# Antibody edits against a Flavobacteriales DUF2283 domain-containing protein

Target: MKKKSLVLKLSDNSEVGYLYLPNHPGIGVKGASVKQLPIQKLIKGYKGADIYFDFNDKDELIGIEVLD

Starting Fv, numbered sequentially along its heavy (HC) and light (LC) chains: VH: EVQLVESGAEVKKPGASVKVSCKASGYTFKKQPMHWVRQAPGQRLEWMGWIRLFIPNTKYSQKFQDRVTITRDTSASTAYMELSSLRSEDTAIYYCARSDRKPSYDSDDGVYHYYIYWGQGTLVTVSS VL: QSALTQPASVSGSPGQSITISCTGTSSDFGEDTYQSWFQQHPGKAPKLMLYDVSNRASGVSSRFSGSKSGNTASLTISGLQAEDEADYYCSSQDFGNSIVFGGGTKLTVL

Predicted complex (target, then binder):
Amino acid sequence: MKKKSLVLKLSDNSEVGYLYLPNHPGIGVKGASVKQLPIQKLIKGYKGADIYFDFNDKDELIGIEVLD
Amino acid sequence: EVQLVESGAEVKKPGASVKVSCKASGYTFKKQPMHWVRQAPGQRLEWMGWIRLFIPNTKYSQKFQDRVTITRDTSASTAYMELSSLRSEDTAIYYCARSDRKPSYDSDDGVYHYYIYWGQGTLVTVSS
Amino acid sequence: QSALTQPASVSGSPGQSITISCTGTSSDFGEDTYQSWFQQHPGKAPKLMLYDVSNRASGVSSRFSGSKSGNTASLTISGLQAEDEADYYCSSQDFGNSIVFGGGTKLTVL
């Protein structure tokens, strides 16, 4: 049984999206992410939209940012 | 077509605060973070911090973290840098910069691109 | 965090090549960092010349090239021209999180 749902936020022109993963402390919590890595760090030769991974201070992935 | 236009020059007394604005146009403001960089006369560039604009997150240089606050108003496409407890050594030109976070692939031309755009700079003078 | 180390000045004659070095610590040049070079003329904002060591920014002449060995990045300008006279800054950027700049190098074209 999950306590938190996936939450997708889109900008008003849908050019930026953010996916809150279930372990994210919640919308509006400042300083939740302490490190952001681009997808190119994880997938060599990546071709596609810009994707960034937010990590907390325990090195856990908590969110995904996508630029269109 | 990308433009960053900063607020005008400021003259401040020691102990005051200054808030410099940076209005962006020609791109989707929320897509890229905004950095603040200063340069004292005859000195090197100093990174002060940045803000991610859609899901706001900030990071400050250790040197400035006690005195700097970086904010944004997405409805006005404007970023702000506020520096408090000003000293004479804070006399500098303050730049905003919109920087790509990493080279990104453009499927239309098949190559990677990386862009940085700077404001014109705001001179802040701190004198008694 | 100290600035990256650059020579304070370099000079060259028109048509010559010069190289500007930029040295940091192993943490400044760690696996998760990118090195860039900026040109700054007096009274102007910096201009990106090279990113991620050796890639030229849009519109930058092929006379500008870059390399890296260990904890030292290098900017080479061949075929020096009077317009190349400027201050040059290197930087190391931690995947878009934070930036450290070099102390800057004044290039004089004699």

All structures here are computed, and every binding outcome is a prediction from a modelled interface, not a measurement.

## LC F95Y

Q: What does adding a hydroxyl in CDR-L3 do?

A: It is predicted to be harmless, and the starting design remains the running best. LC Phe95 lies against target Leu37, Pro38 and Lys41, while tyrosine keeps only Pro38. A new hydrogen bond from HC Ser104 to target Asp50 may compensate.

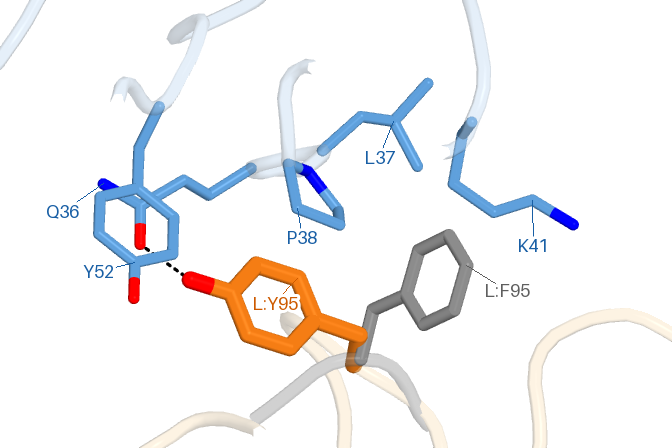
LC F95Y near target Leu37, Pro38 and Lys41, with the old side chain gray, the new one orange and target residues blue. In every panel, a dashed line is a polar contact in that particular model; the discussion ignores those that don't recur across predictions.

## HC N57T, R101M, P103S and LC N97S

Q: How do these edits across CDR-H2, H3 and L3 fare?

A: The modelled interaction gets weaker. HC Arg101 bridges to target Glu65, hydrogen-bonds to Gln36 and rests on Tyr52; uncharged methionine meets target Pro38 and Gln40 instead. HC Thr57 loses the bond to target Ser33, and the binder shifts. The lost charge pair may matter, but no edit is isolated.

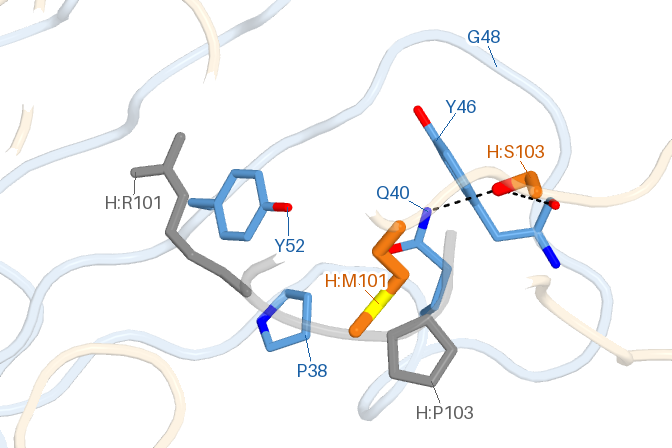
HC R101M and P103S near target Pro38, Gln40, Tyr46 and Tyr52.

## HC T28N and N57D

Q: What follows from two polar swaps in CDR-H1 and H2?

A: This variant is predicted to bind more tightly and becomes the running best. HC Asn28 keeps threonine's hydrogen bond to target Glu15, while HC Asp57 bonds to the target backbone at Gly31 instead of Ser33. LC Phe95 and Asn97 gain bonds to target Gln36 as HC Arg101 loses its own. Either edit could be responsible.

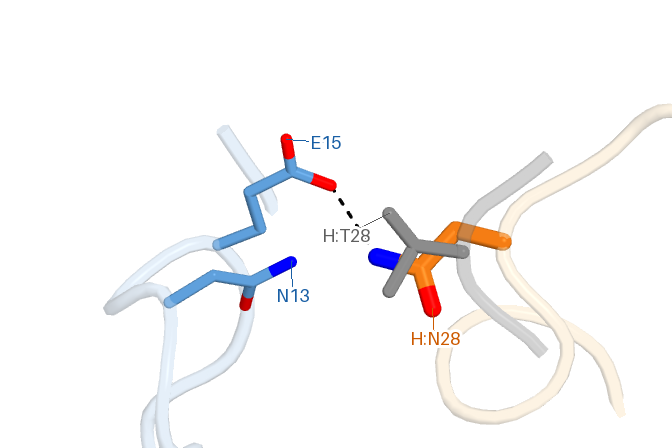
HC T28N beside target Asn13 and Glu15.

## HC K31H, F54Y, R101Q and LC F95Y

Q: What happens when all three HC loops and CDR-L3 change?

A: The modelled interaction gets much weaker. HC Phe54 nestles among target Lys9, Leu10, Ser11, Val16, Gly17 and Tyr18, but tyrosine reaches only Val16. HC His31 and Gln101 give up salt bridges to target Glu15 and Glu65, respectively. LC F95Y was tolerated alone, so suspicion falls on the HC edits.

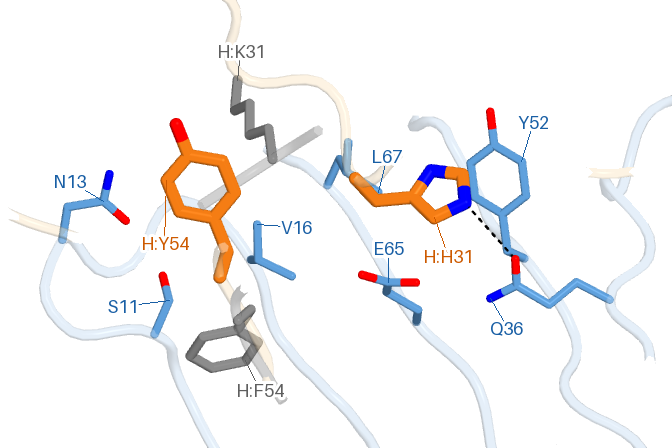
HC F54Y and K31H with target Val16, Gln36, Tyr52 and Leu67.

## HC P56D

Q: What does an acid in place of this CDR-H2 proline do?

A: It is predicted to be advantageous and is carried forward. Proline has no lasting target contact, whereas HC Asp56 forms a salt bridge and a backbone hydrogen bond with target Lys30. HC Asp57 now lies against that lysine too, so charge matching probably explains the gain. HC Arg101 regains target Gln36 as the LC bonds to it lapse.

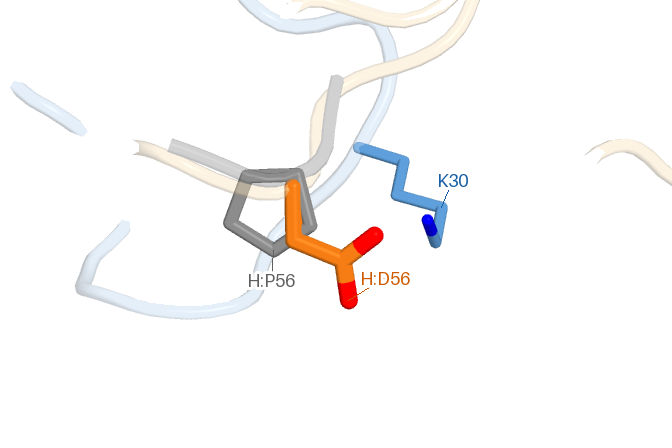
HC P56D beside target Lys30.

## HC K59P

Q: How does proline fare further along CDR-H2?

A: It is predicted to be severely damaging. Both residues only graze the target, lysine at Val34 and proline at Ser33, and HC Asp57 stops packing against target Lys30. These small changes hardly explain the loss. Proline, rigid and lacking a backbone NH, may distort the strand supporting the loop.

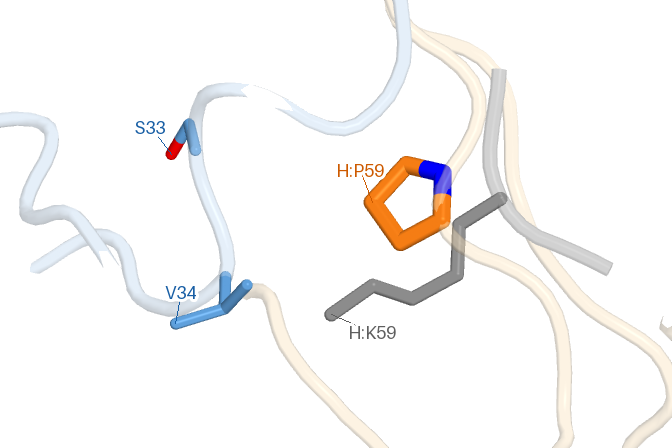
HC K59P near target Ser33 and Val34.

## LC G96D

Q: What comes of giving this CDR-L3 glycine a charged side chain?

A: The edit is predicted to be tolerated, leaving the running best unchanged. Glycine and aspartate both just brush target Val34, and the new charge finds no partner on the target.

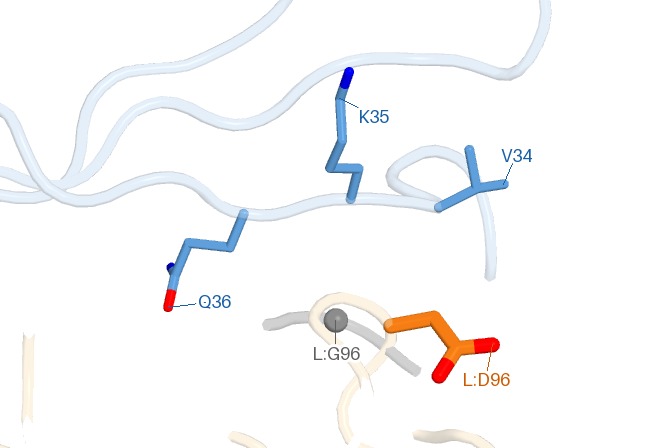
LC G96D near target Val34, Lys35 and Gln36.

## HC I55F

Q: What does an aromatic ring do at this CDR-H2 position?

A: It is predicted to be harmful. Phenylalanine rests on target Tyr18 just as isoleucine does, but HC Asp56 loses its backbone bond to target Lys30 and HC Asp57 its packing there. The bulkier ring may nudge these neighbours aside, at a cost that renewed CDR-L3 contacts do not cover.

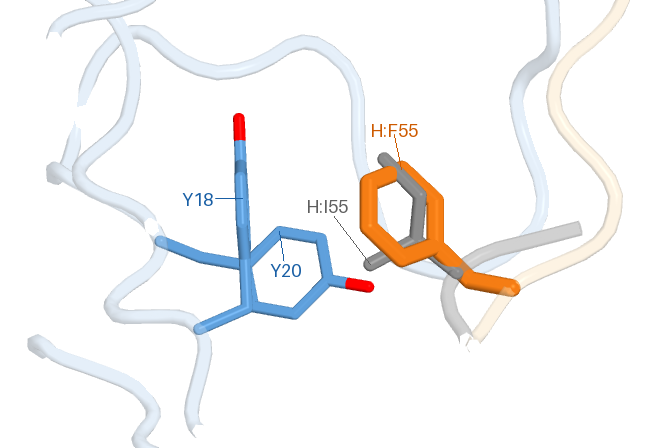
HC I55F with target Tyr18 and Tyr20.

## HC R101Y

Q: How does tyrosine compare with arginine in CDR-H3?

A: The variant is predicted to bind more weakly. HC Tyr101 lies against target Gln36, Tyr52 and Leu67, but the salt bridge to Glu65 becomes a hydrogen bond, and the bond to Gln36 disappears. This single edit suggests that positive charge is worth more here than extra packing.

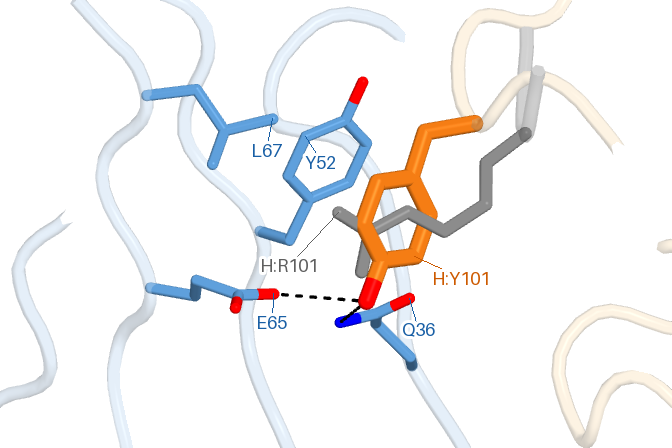
HC R101Y among target Gln36, Tyr52, Glu65 and Leu67.

## HC R52K, F54Q, D56V and LC F95Y

Q: What results from three CDR-H2 edits plus the CDR-L3 tyrosine?

A: The combination is predicted to be very damaging. No reliable docked arrangement emerges, so new contacts cannot be read. The edits remove the HC Phe54 ring, the HC Asp56 charge facing target Lys30, and HC Arg52, which bridges target Asp54 and Glu65. Lysine keeps that positive charge but may not span both acids.

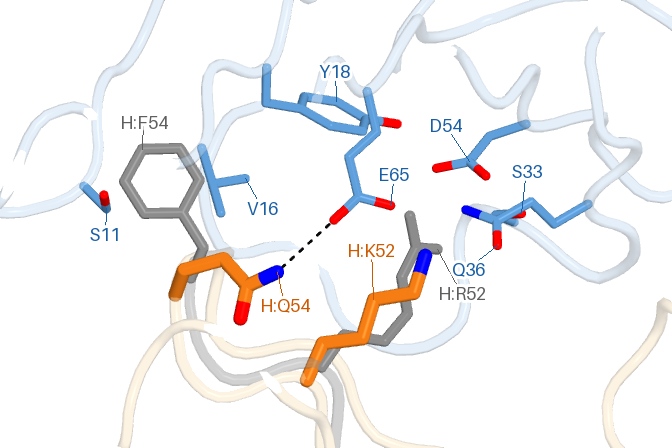
HC F54Q and R52K with target Val16, Tyr18, Asp54 and Glu65.

## HC F54Y, K59D, S104T and LC N97S

Q: How does the CDR-H2 tyrosine fare alongside edits in H2, H3 and L3?

A: Predicted binding is far weaker. HC Tyr54 hydrogen-bonds to the backbone of target Leu10 and Ser11 but loses Gly17 and Tyr18. The other three new residues make no lasting target contact. The hydroxyl may unseat the ring, though the charge reversal at HC position 59 could also contribute.

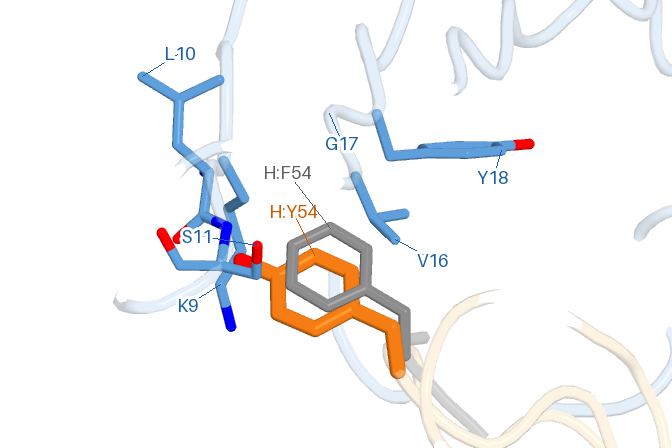
HC F54Y with target Lys9, Leu10, Ser11, Val16, Gly17 and Tyr18.

## HC N28K, K31Y, I55W and D56W

Q: What do larger side chains across CDR-H1 and H2 do?

A: They are predicted to be very harmful together. HC Lys28 loses the bond to target Glu15, and HC Trp56 the bridge to target Lys30. HC Trp55 spreads over target Lys9, Val16, Gly17 and Tyr18, but the binder shifts and HC Phe54 leaves target Lys9, Leu10 and Ser11. The added bulk seems to compete for its site.

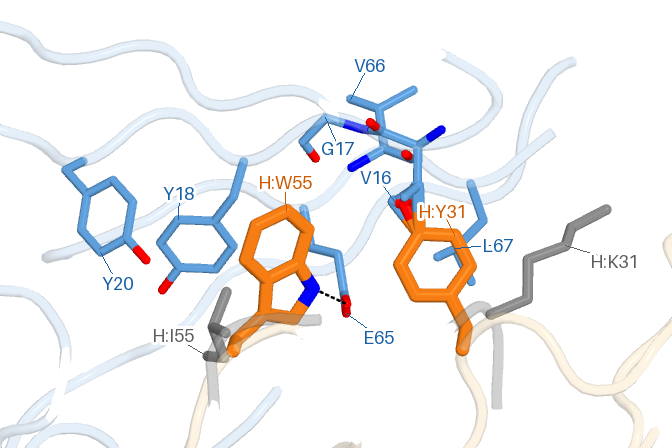
HC K31Y and I55W near target Val16, Gly17, Tyr18 and Glu65.

## HC K30I, K31Y, D57S and T58S

Q: What follows from greasier CDR-H1 residues and two CDR-H2 serines?

A: The modelled interaction gets weaker. HC Ile30 adds packing on target Val16, and HC Tyr31 on Leu67. However, HC Ser57 gives up aspartate's contacts with target Lys30 and Gly31. That loss is a plausible cause, though it is not tested alone.

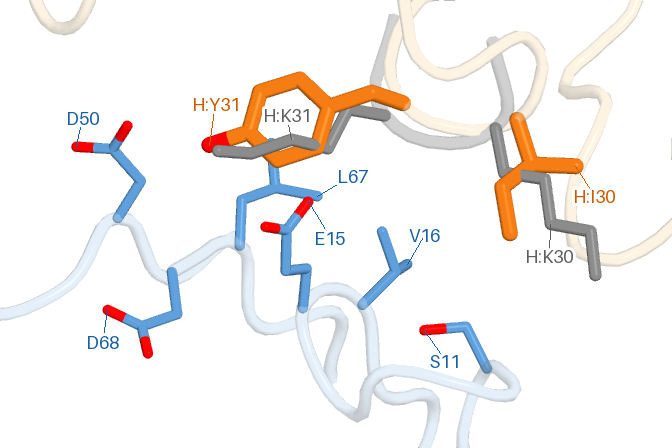
HC K31Y and K30I near target Ser11, Val16 and Leu67.

## HC R52Y, R101L and LC F95N, G96L

Q: What happens when two HC arginines and two CDR-L3 residues are replaced?

A: The variant is predicted to bind far more weakly, and its placement on the target is uncertain. Neither tyrosine nor leucine can supply the arginines' salt bridges to target Asp54 and Glu65. Leaving these acids unpaired is a likely cause, although the LC edits may contribute.

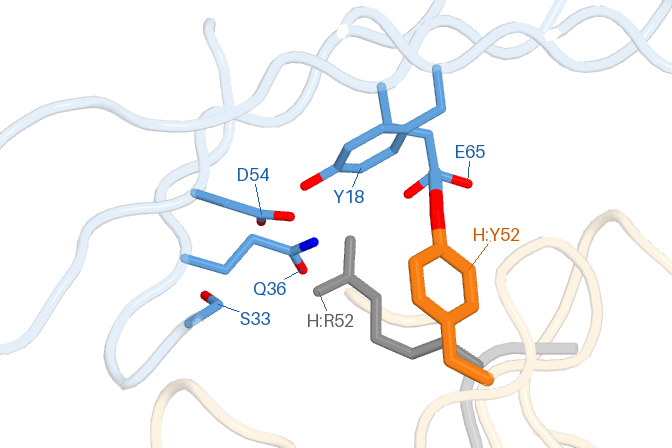
HC R52Y with target Tyr18, Asp54 and Glu65.

## HC K30L, K31R, Y115L and LC I99Y

Q: How do two CDR-H1 edits fare with one each in H3 and L3?

A: The modelled interaction gets stronger, and all four join the running best. HC Arg31 trades lysine's packing on target Val16 for a hydrogen bond to the Asp68 backbone. HC Leu30, like the lysine it replaces, only skims target Ser11 and Val16. HC Leu115 and LC Tyr99 have no lasting target contact but might influence loop shape. No edit can be credited individually.

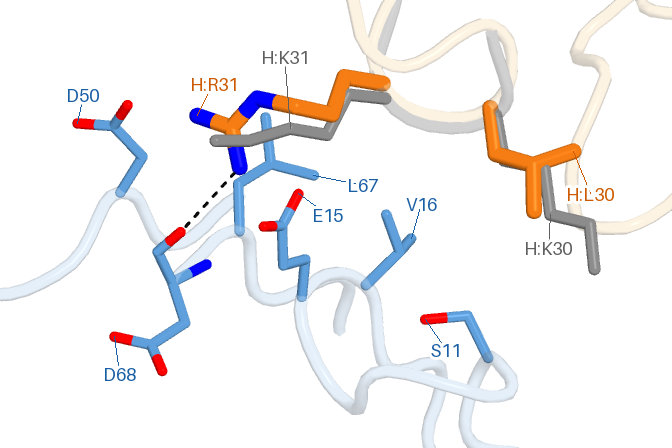
HC K31R and K30L near target Ser11, Val16 and Asp68.

## HC P103V and LC N97G

Q: What do valine in CDR-H3 and glycine in CDR-L3 change?

A: The pair is predicted to be harmless, and the running best stands. HC Pro103 lies on target Pro38 and Gln40, and valine on Gln40 and Tyr52, apparently an even trade. LC position 97 stays out of steady contact, while LC Asp32 gains a salt bridge to target Lys35.

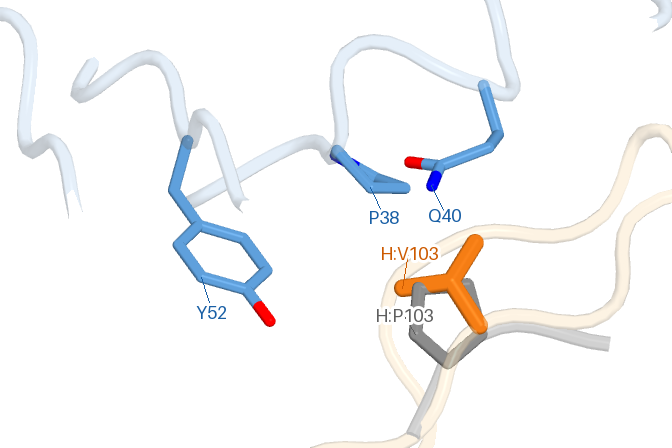
HC P103V with target Pro38, Gln40 and Tyr52.

## LC Q35V and F95D

Q: What comes of valine in CDR-L1 and aspartate in CDR-L3?

A: Predicted binding is about the same, so neither edit is kept. LC Asp95 loses phenylalanine's packing on target Lys35 and Leu37 and its backbone bond to Gln36. LC position 35 has no lasting contact either way. New contacts from HC Ser104 to target Lys41 and HC Val111 to target Gln36 may compensate.

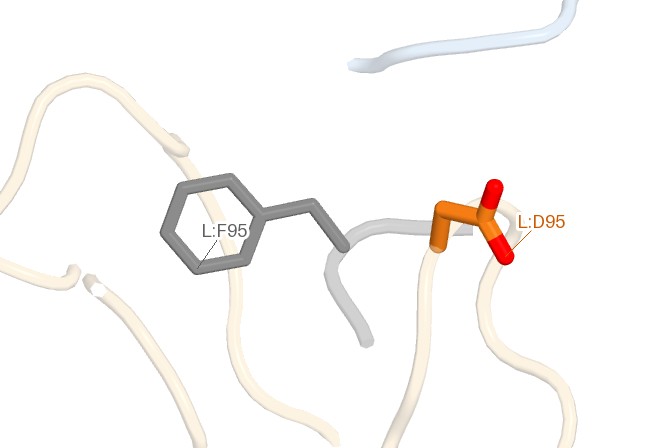
LC F95D, with the old binder overlaid on the new pose and no target residue near enough to draw.

## HC R31K and D56V

Q: What happens with lysine back in CDR-H1 and valine in CDR-H2?

A: These edits are predicted to be damaging and are dropped. HC Lys31 keeps the bond to target Asp68 and adds a salt bridge to Glu15, but HC Val56 loses both links to target Lys30. Since aspartate helped there on its own, its removal is the likelier cause.

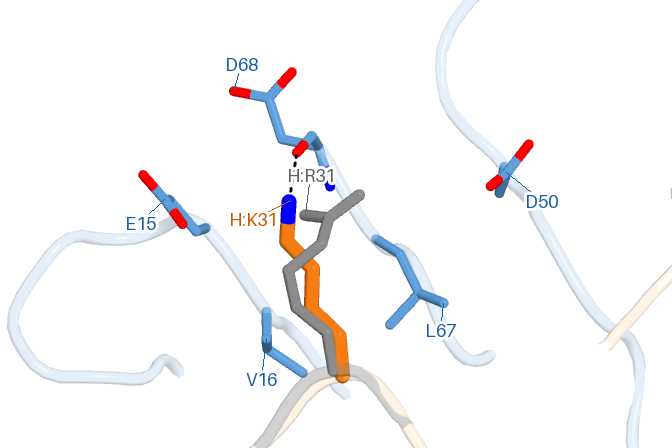
HC R31K with target Glu15, Leu67 and Asp68.

## The resulting design

The overall best carries HC T28N, K30L, K31R, P56D, N57D and Y115L, plus LC I99Y. It is predicted to bind far more tightly than the start, with a confidently modelled interface.

Its sequence: VH: EVQLVESGAEVKKPGASVKVSCKASGYNFLRQPMHWVRQAPGQRLEWMGWIRLFIDDTKYSQKFQDRVTITRDTSASTAYMELSSLRSEDTAIYYCARSDRKPSYDSDDGVYHYLIYWGQGTLVTVSS VL: QSALTQPASVSGSPGQSITISCTGTSSDFGEDTYQSWFQQHPGKAPKLMLYDVSNRASGVSSRFSGSKSGNTASLTISGLQAEDEADYYCSSQDFGNSYVFGGGTKLTVL

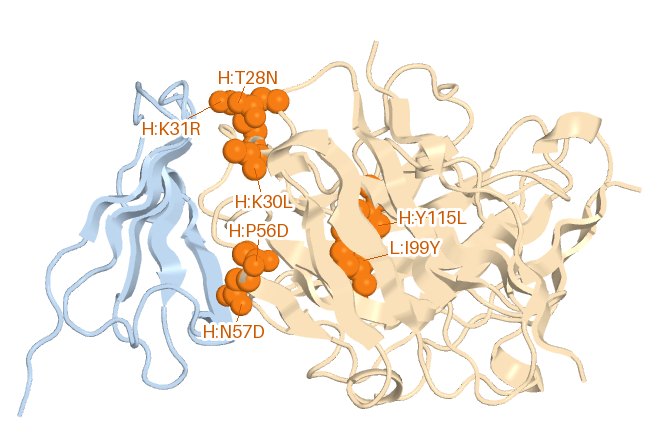
The whole final complex, with the target pale blue, the binder pale orange and side chains that differ from the start as orange spheres.

## What this target wants

The predictions favor an interface led by the HC. Arginines at HC positions 52 and 101 pair with target Glu65, the former also with Asp54, while HC Phe54 covers target residues 9–11 and 16–18. Aspartate at HC position 56, ideally with another at 57, suits target Lys30. Of these positions, only 56 and 101 are tested alone. HC Asn28 and Arg31 add hydrogen bonds to target Glu15 and Asp68, while LC positions 95–97 appear more forgiving.

The predictions argue against aromatic bulk at HC position 55, proline at HC position 59, replacing HC Phe54, and trading the central salt bridges for extra packing.